# Mutating a minibinder against an archaeal biotin carboxyl carrier protein

The target is the biotin carboxyl carrier protein subunit of an archaeal acetyl-CoA carboxylase.

Target sequence: MINHSFENRPGKILQLLVEEGENVERDQLILILEAMKMKNRILAPIKGKITQINVKEGEIVPQDHPLIKIES

Starting binder: SDSDEEEAQLAEFIYYSKKQLALLLERRRPRLIQELAEARAGRSGSPERIAELERRIPEVEEKMVRLARYIAEYEAELAALQ

The predicted pose of the binder on its target:
Amino acid sequence: MINHSFENRPGKILQLLVEEGENVERDQLILILEAMKMKNRILAPIKGKITQINVKEGEIVPQDHPLIKIES
Amino acid sequence: SDSDEEEAQLAEFIYYSKKQLALLLERRRPRLIQELAEARAGRSGSPERIAELERRIPEVEEKMVRLARYIAEYEAELAALQ
């Protein structure tokens, strides 16, 4: 599970760049999260399949909110 | 350095945004349209499945519009740096 782990601030899901069921490569850009007026690149930590997306574009999410689950 | 990093980030955002837009345009939306037509014409098309497909198609179309807007914005920002 990839969570919003950017310290101490809620973040806005600016763009969601993958779909459920999609195969992704390690270091592939999977979403852009805006926090503190900065765009944060959220990359796939492993090669795998997107099995769960817990967010929508435009949603503001708190710290530790689950974002995306990748299964290898 | 700082300009090079900014250009690289914009190029990355453009690349993945275009990749996603192409997937939606060339595969996702056409498949949903075909599935809806088949559900409306076939015995296996339940009202619940038809309603789901009718909801999903506009959602995909709205995302395609957002992606196109972001791409245009990123390309303008990249051009301004060059």
């Amino acid at each position: 599970m990839i969570n919003h782990s950017f310290e101490n601030r809620p973040g806005k899901i600016l763009q969601l760049l993958v779909e459920e069921g999609e195969n992704v490569e390690r270091d592939q850009l999977i979403l852009i999260l805006e926090a503190m007026k900065m765009k944060n690149r959220i990359l796939a930590p492993i090669k795998g399949k997107i099995t769960q997306i817990n967010v929508k574009e435009g949603e503001i999410v708190p710290q530790d909110h689950p974002l995306i689950k990748i299964e290898s | 350095s700082d300009s090079d990093e900014e250009e690289a980030q914009l190029a990355e955002f453009i690349y993945y945004s275009k990749k996603q837009l192409a997937l939606l345009l060339e595969r996702r939306r056409p498949r949903l349209i075909q599935e809806l037509a088949e559900a409306r014409a076939g015995r296996s098309g339940s009202p619940e499945r038809i309603a789901e497909l009718e909801r999903r198609i506009p959602e995909v179309e709205e995302k395609m519009v957002r992606l196109a807007r972001y791409i245009a914005e990123y390309e303008a920002e990249l051009a301004a740096l060059q």

None of these binders has been made or assayed, so every structure and binding effect is a prediction.

## Candidate 1

Lys19Arg and Gln20Lys, in the binder's first helix, together improve predicted binding. Gln20 hydrogen-bonds to target Glu19, whereas Lys20 forms salt bridges with target Glu19 and Glu22 and still lies against target Leu17. Position 19 gives up its own bridge to Glu22 and only grazes target Gln28. A positive charge at 20 plausibly suits this acidic patch, and both mutations are carried forward.

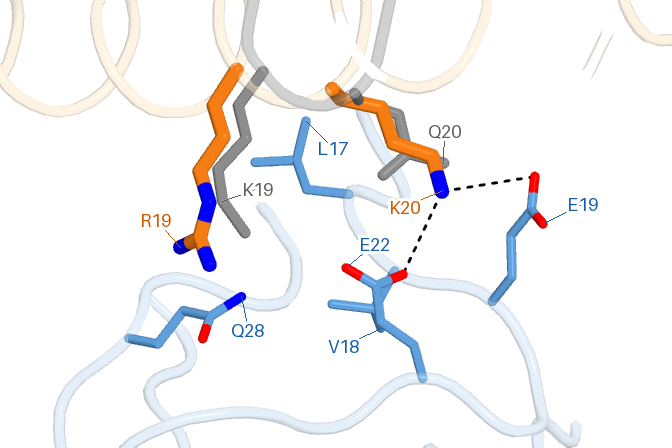
Gln20Lys and Lys19Arg, with old side chains in gray and new in orange, beside target Leu17, Glu19, Glu22 and Gln28 in blue. In every panel, a dashed line is a polar contact in that particular model; only those that persist from model to model count as bonds in the text.

## Candidate 2

With Glu12Asp, Phe13Tyr and Tyr16His, predicted binding is greatly reduced from the best design so far. The original residues all rest on target Leu29, with Glu12 also pairing with target Arg41 and Phe13 reaching target Ile32. The variant cannot be placed reliably, but a shorter acid and more polar rings may fit this partly hydrophobic surface poorly.

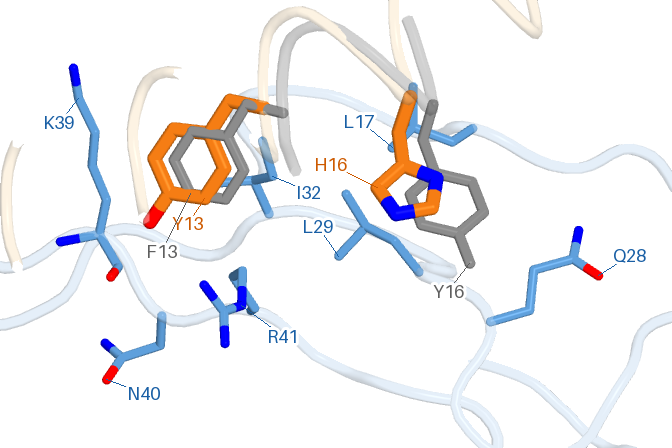
Phe13Tyr and Tyr16His near target Gln28, Leu29, Ile32, Lys39 and Arg41.

## Candidate 3

Tyr16Phe, Tyr70Arg and Tyr74Arg sharply reduce predicted binding. On the binder's second helix, Tyr70 and Tyr74 both cover target Gln15. No dependable complex emerges; flexible, charged arginines may be poor substitutes for flat rings against this strand.

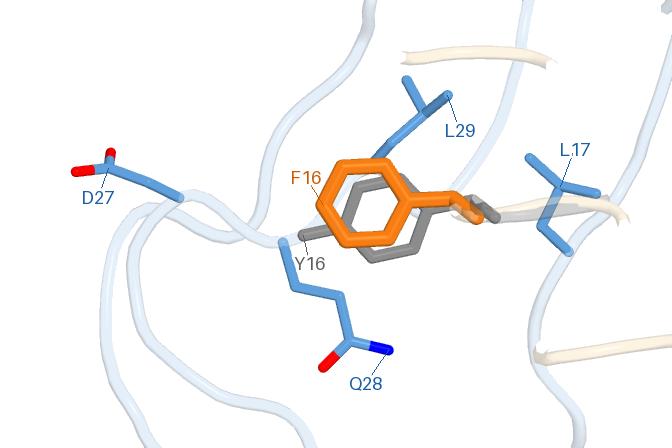
Tyr16Phe, overlaid on the earlier pose, with target Leu17, Gln28 and Leu29.

## Candidate 4

Combining Tyr16Glu, Lys20Gln and Tyr70Phe leaves predicted binding much reduced, and the binder's placement is uncertain. The mutations remove the charge that pairs with target Glu19 and Glu22 and put an acid where a ring met target Leu29. Either could hurt, though no single mutation can be blamed.

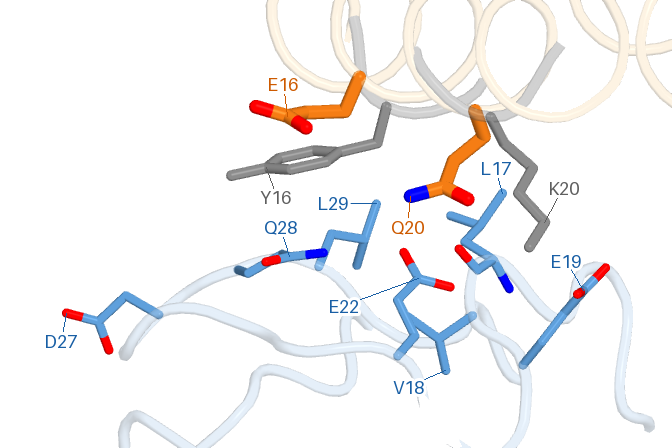
Lys20Gln and Tyr16Glu, overlaid on the earlier pose, with target Glu19, Glu22, Gln28 and Leu29.

## Candidate 5

Phe13Tyr with Tyr74Leu brings a large reduction in predicted binding. Phe13 nestles among target Leu29, Ile32, Lys39 and Arg41, where an added hydroxyl may not fit, and leucine cannot reproduce Tyr74's hydrogen bond to target Gln15. Without a trustworthy pose, both explanations remain inferences.

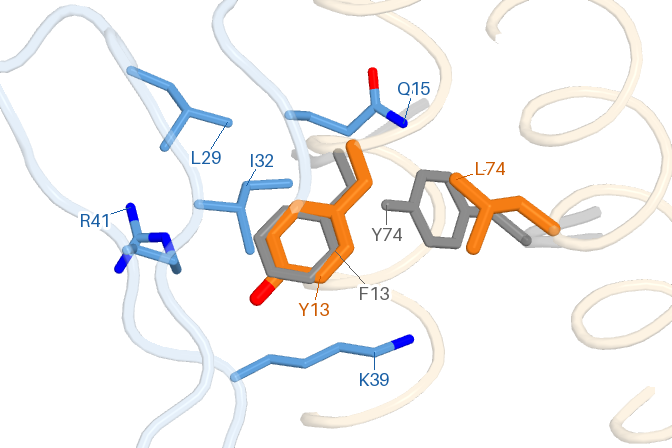
Phe13Tyr and Tyr74Leu with target Gln15, Leu29, Ile32, Lys39 and Arg41.

## Candidate 6

After Arg66Lys and Tyr70Trp, predicted binding is strongly reduced. Lys66 keeps the salt bridge to target Glu57. Trp70 lies on target Leu14 and Gln15 without tyrosine's hydrogen bond to the Leu14 backbone. These modest changes hardly explain the loss, although the bulkier ring may sit awkwardly.

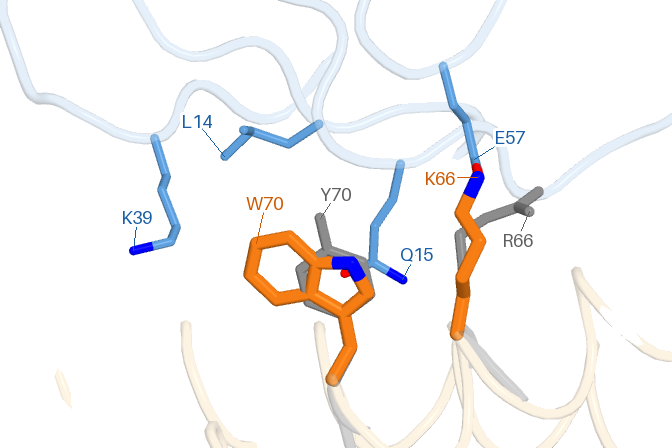
Tyr70Trp and Arg66Lys beside target Leu14, Gln15 and Glu57.

## Candidate 7

Tyr16Ala and Lys63Glu improve predicted binding, and both are kept. Ala16 touches target Leu17, where tyrosine leaned on target Gln28 and Leu29. Position 63 loses its salt bridge to target Glu57 and its hydrogen bond to the backbone of target Leu16, and now brings a negative charge close to target Glu19 and Glu57.

That looks unfavorable, but binder Lys20 takes over bonding to the Leu16 backbone, giving up its bridge to Glu19. Perhaps the small alanine lets the helix settle differently; the contacts do not fully explain the gain.

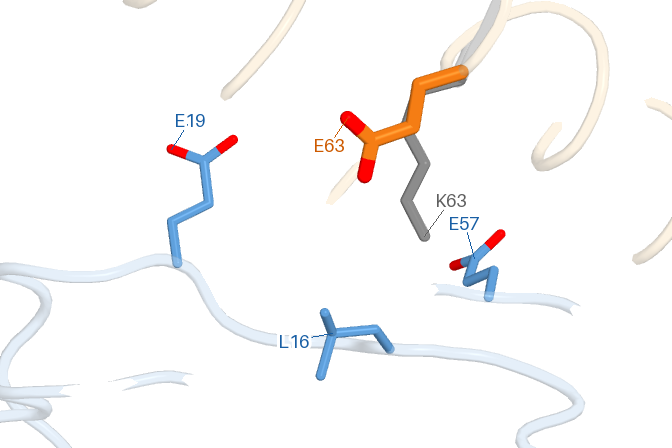
Lys63Glu with target Leu16, Glu19 and Glu57.

## Candidate 8

Ala22Pro and Leu24Ile reduce predicted binding relative to the new best design so far. Binder position 22 has no lasting contact in either form, and either residue at 24 only brushes target Glu19, though binder Lys20 stops packing against that glutamate. Proline may distort the first helix and act indirectly.

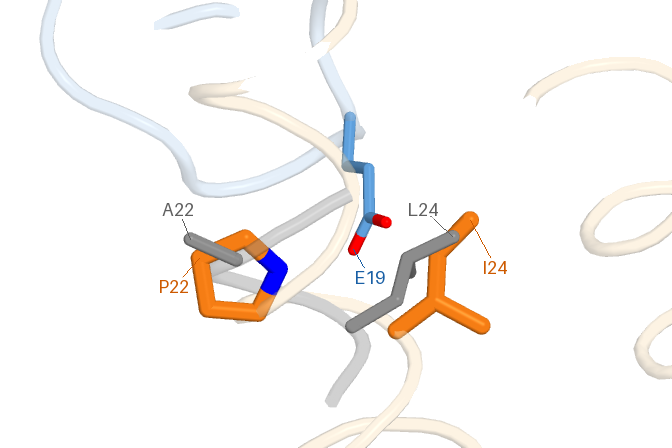
Leu24Ile and Ala22Pro with target Glu19.

## Candidate 9

With Leu67Gln and Tyr70Leu, predicted binding is greatly reduced. Gln67 gains hydrogen bonds to target Gln15 and Glu57, where leucine made only glancing contacts. Leu70 still meets Gln15 but loses target Leu14. The new bonds may not repay the cost of burying a polar group or losing the ring.

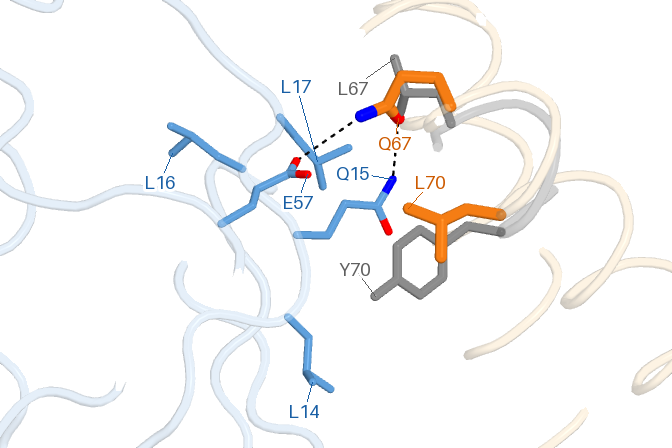
Leu67Gln and Tyr70Leu near target Leu14, Gln15, Leu17 and Glu57.

## Candidate 10

Lys20Arg and Tyr70Glu reduce predicted binding severely, leaving no credible pose. In the best design so far, Lys20 hydrogen-bonds to the backbone of target Leu16 and Val18, a geometry that arginine's broad head may not match. Glutamate at 70 also puts a charge where a ring covered target Leu14 and Gln15.

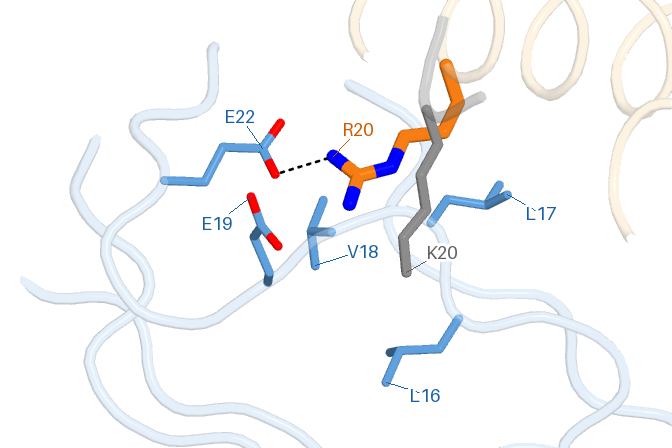
Lys20Arg with target Leu16, Leu17, Val18, Glu19 and Glu22.

## Candidate 11

Gln9Glu plus Phe13Ile gives much reduced predicted binding. Gln9 only skims target Lys39 and Arg41, while Phe13 packs against both and against target Leu29 and Ile32. The new contacts are uncertain, but branched isoleucine probably cannot fill the ring's space.

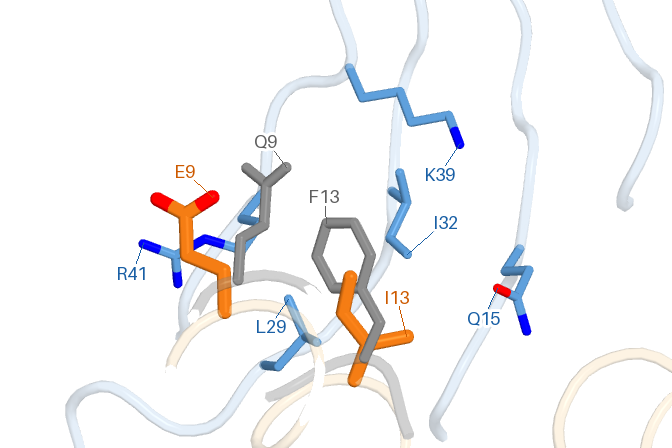
Phe13Ile and Gln9Glu among target Leu29, Ile32, Lys39 and Arg41.

## Candidate 12

Glu5Arg, Arg28Thr and Tyr70Phe yield improved predicted binding, and all three are carried forward. Position 5 has no stable target contact before or after. Thr28 replaces a salt bridge to target Glu19 with a hydrogen bond and packing, while binder Lys20 no longer rests on that glutamate and binder Glu63 is no longer close to it.

Phe70 stays on target Leu14 and Gln15 without the backbone hydrogen bond, suggesting that the ring matters more than the hydroxyl. Which mutation supplies the gain is unresolved.

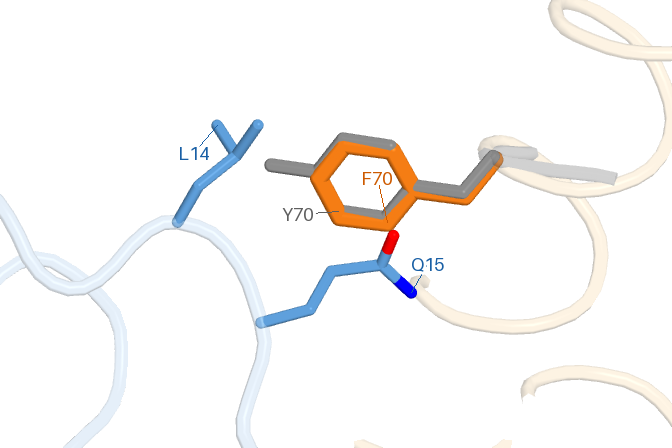
Tyr70Phe against target Leu14 and Gln15.

## Candidate 13

Lys20Met, Phe70Asp and Tyr74Thr sharply reduce predicted binding. Methionine's side chain cannot donate lysine's hydrogen bonds to the target backbone, and both rings over target Gln15 disappear. The binder has no well-defined placement, plausibly because both helices lose their hold.

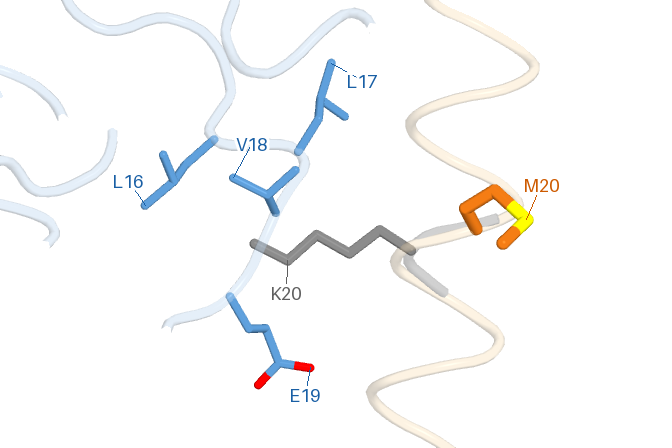
Lys20Met, overlaid on the earlier pose, with target Leu16, Leu17, Val18 and Glu19.

## Candidate 14

When Glu12Ala joins Arg19Glu, predicted binding is strongly reduced and the pose becomes unreliable. In the best design so far, binder Glu12 pairs with target Arg41, and binder Arg19 now pairs with target Glu22. Alanine cannot make the first bridge, and charge reversal likely turns the second into repulsion.

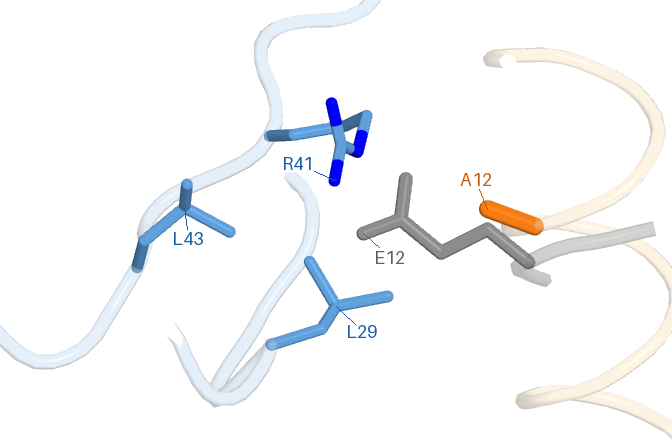
Glu12Ala beside target Leu29, Arg41 and Leu43.

## Candidate 15

Lys20Leu and Leu24Ile reduce predicted binding by a wide margin, with no convincing complex. Leucine at 20 lacks the amine that bonds to target Leu16 and Val18, and isoleucine may disturb Leu24's packing on target Glu19. Leu24Ile accompanied a milder loss in candidate 8, which points toward Lys20, although the backgrounds differ.

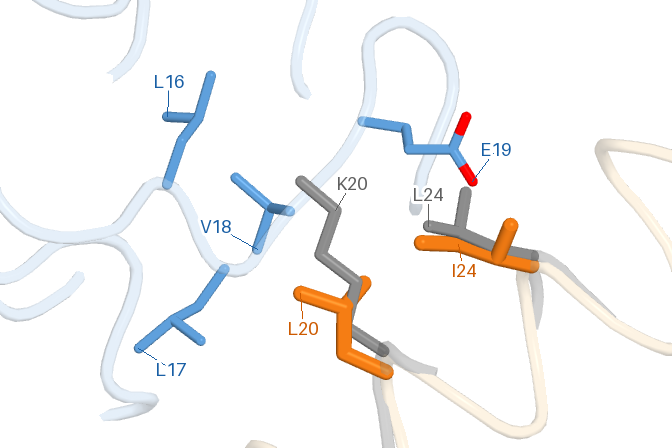
Lys20Leu and Leu24Ile, overlaid on the earlier pose, with target Leu16, Leu17, Val18 and Glu19.

## Candidate 16

With Arg19Trp and Arg66Glu, predicted binding is greatly reduced. The arginines form salt bridges with target Glu22 and Glu57, respectively, which neither replacement can do. The new arrangement is uncertain, but Glu66 would probably repel Glu57, which already has binder Glu63 nearby.

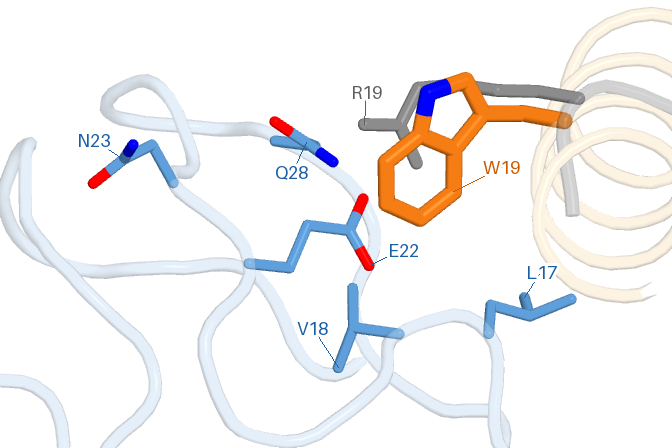
Arg19Trp, overlaid on the earlier pose, with target Glu22, Asn23 and Gln28.

## What this target wants

Candidate 12 is the best design overall, with predicted binding greatly improved over the start. It carries Glu5Arg, Tyr16Ala, Lys19Arg, Gln20Lys, Arg28Thr, Lys63Glu and Tyr70Phe.

Final binder: SDSDREEAQLAEFIYASKRKLALLLERTRPRLIQELAEARAGRSGSPERIAELERRIPEVEEEMVRLARFIAEYEAELAALQ

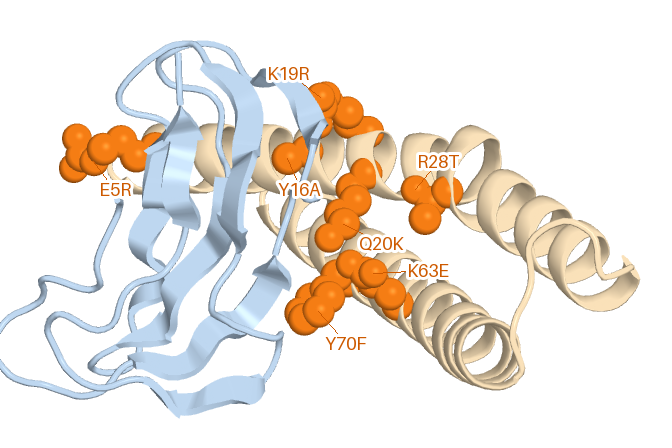
The final complex, with the target pale blue, the binder pale orange and side chains that differ from the start as orange spheres.

On the binder's first helix, the predictions favor phenylalanine at 13 against target Leu29, Ile32, Lys39 and Arg41, and lysine at 20 bonding to the backbone of target Leu16 and Val18. Alanine suffices at 16, while Leu24 and Thr28 meet target Glu19. On the second helix, they favor phenylalanine or tyrosine at 70 and tyrosine at 74 over target Gln15, which binder Ser17 also hydrogen-bonds. Binder Glu12, Arg19 and Arg66 complement target Arg41, Glu22 and Glu57, respectively.

The predictions argue against replacing Phe13 or Lys20, putting nonaromatic residues at 70 or 74, breaking those three salt bridges, or introducing proline into the first helix. Tryptophan at 70 also fares poorly. Because every candidate combines mutations, each of these preferences is an inference.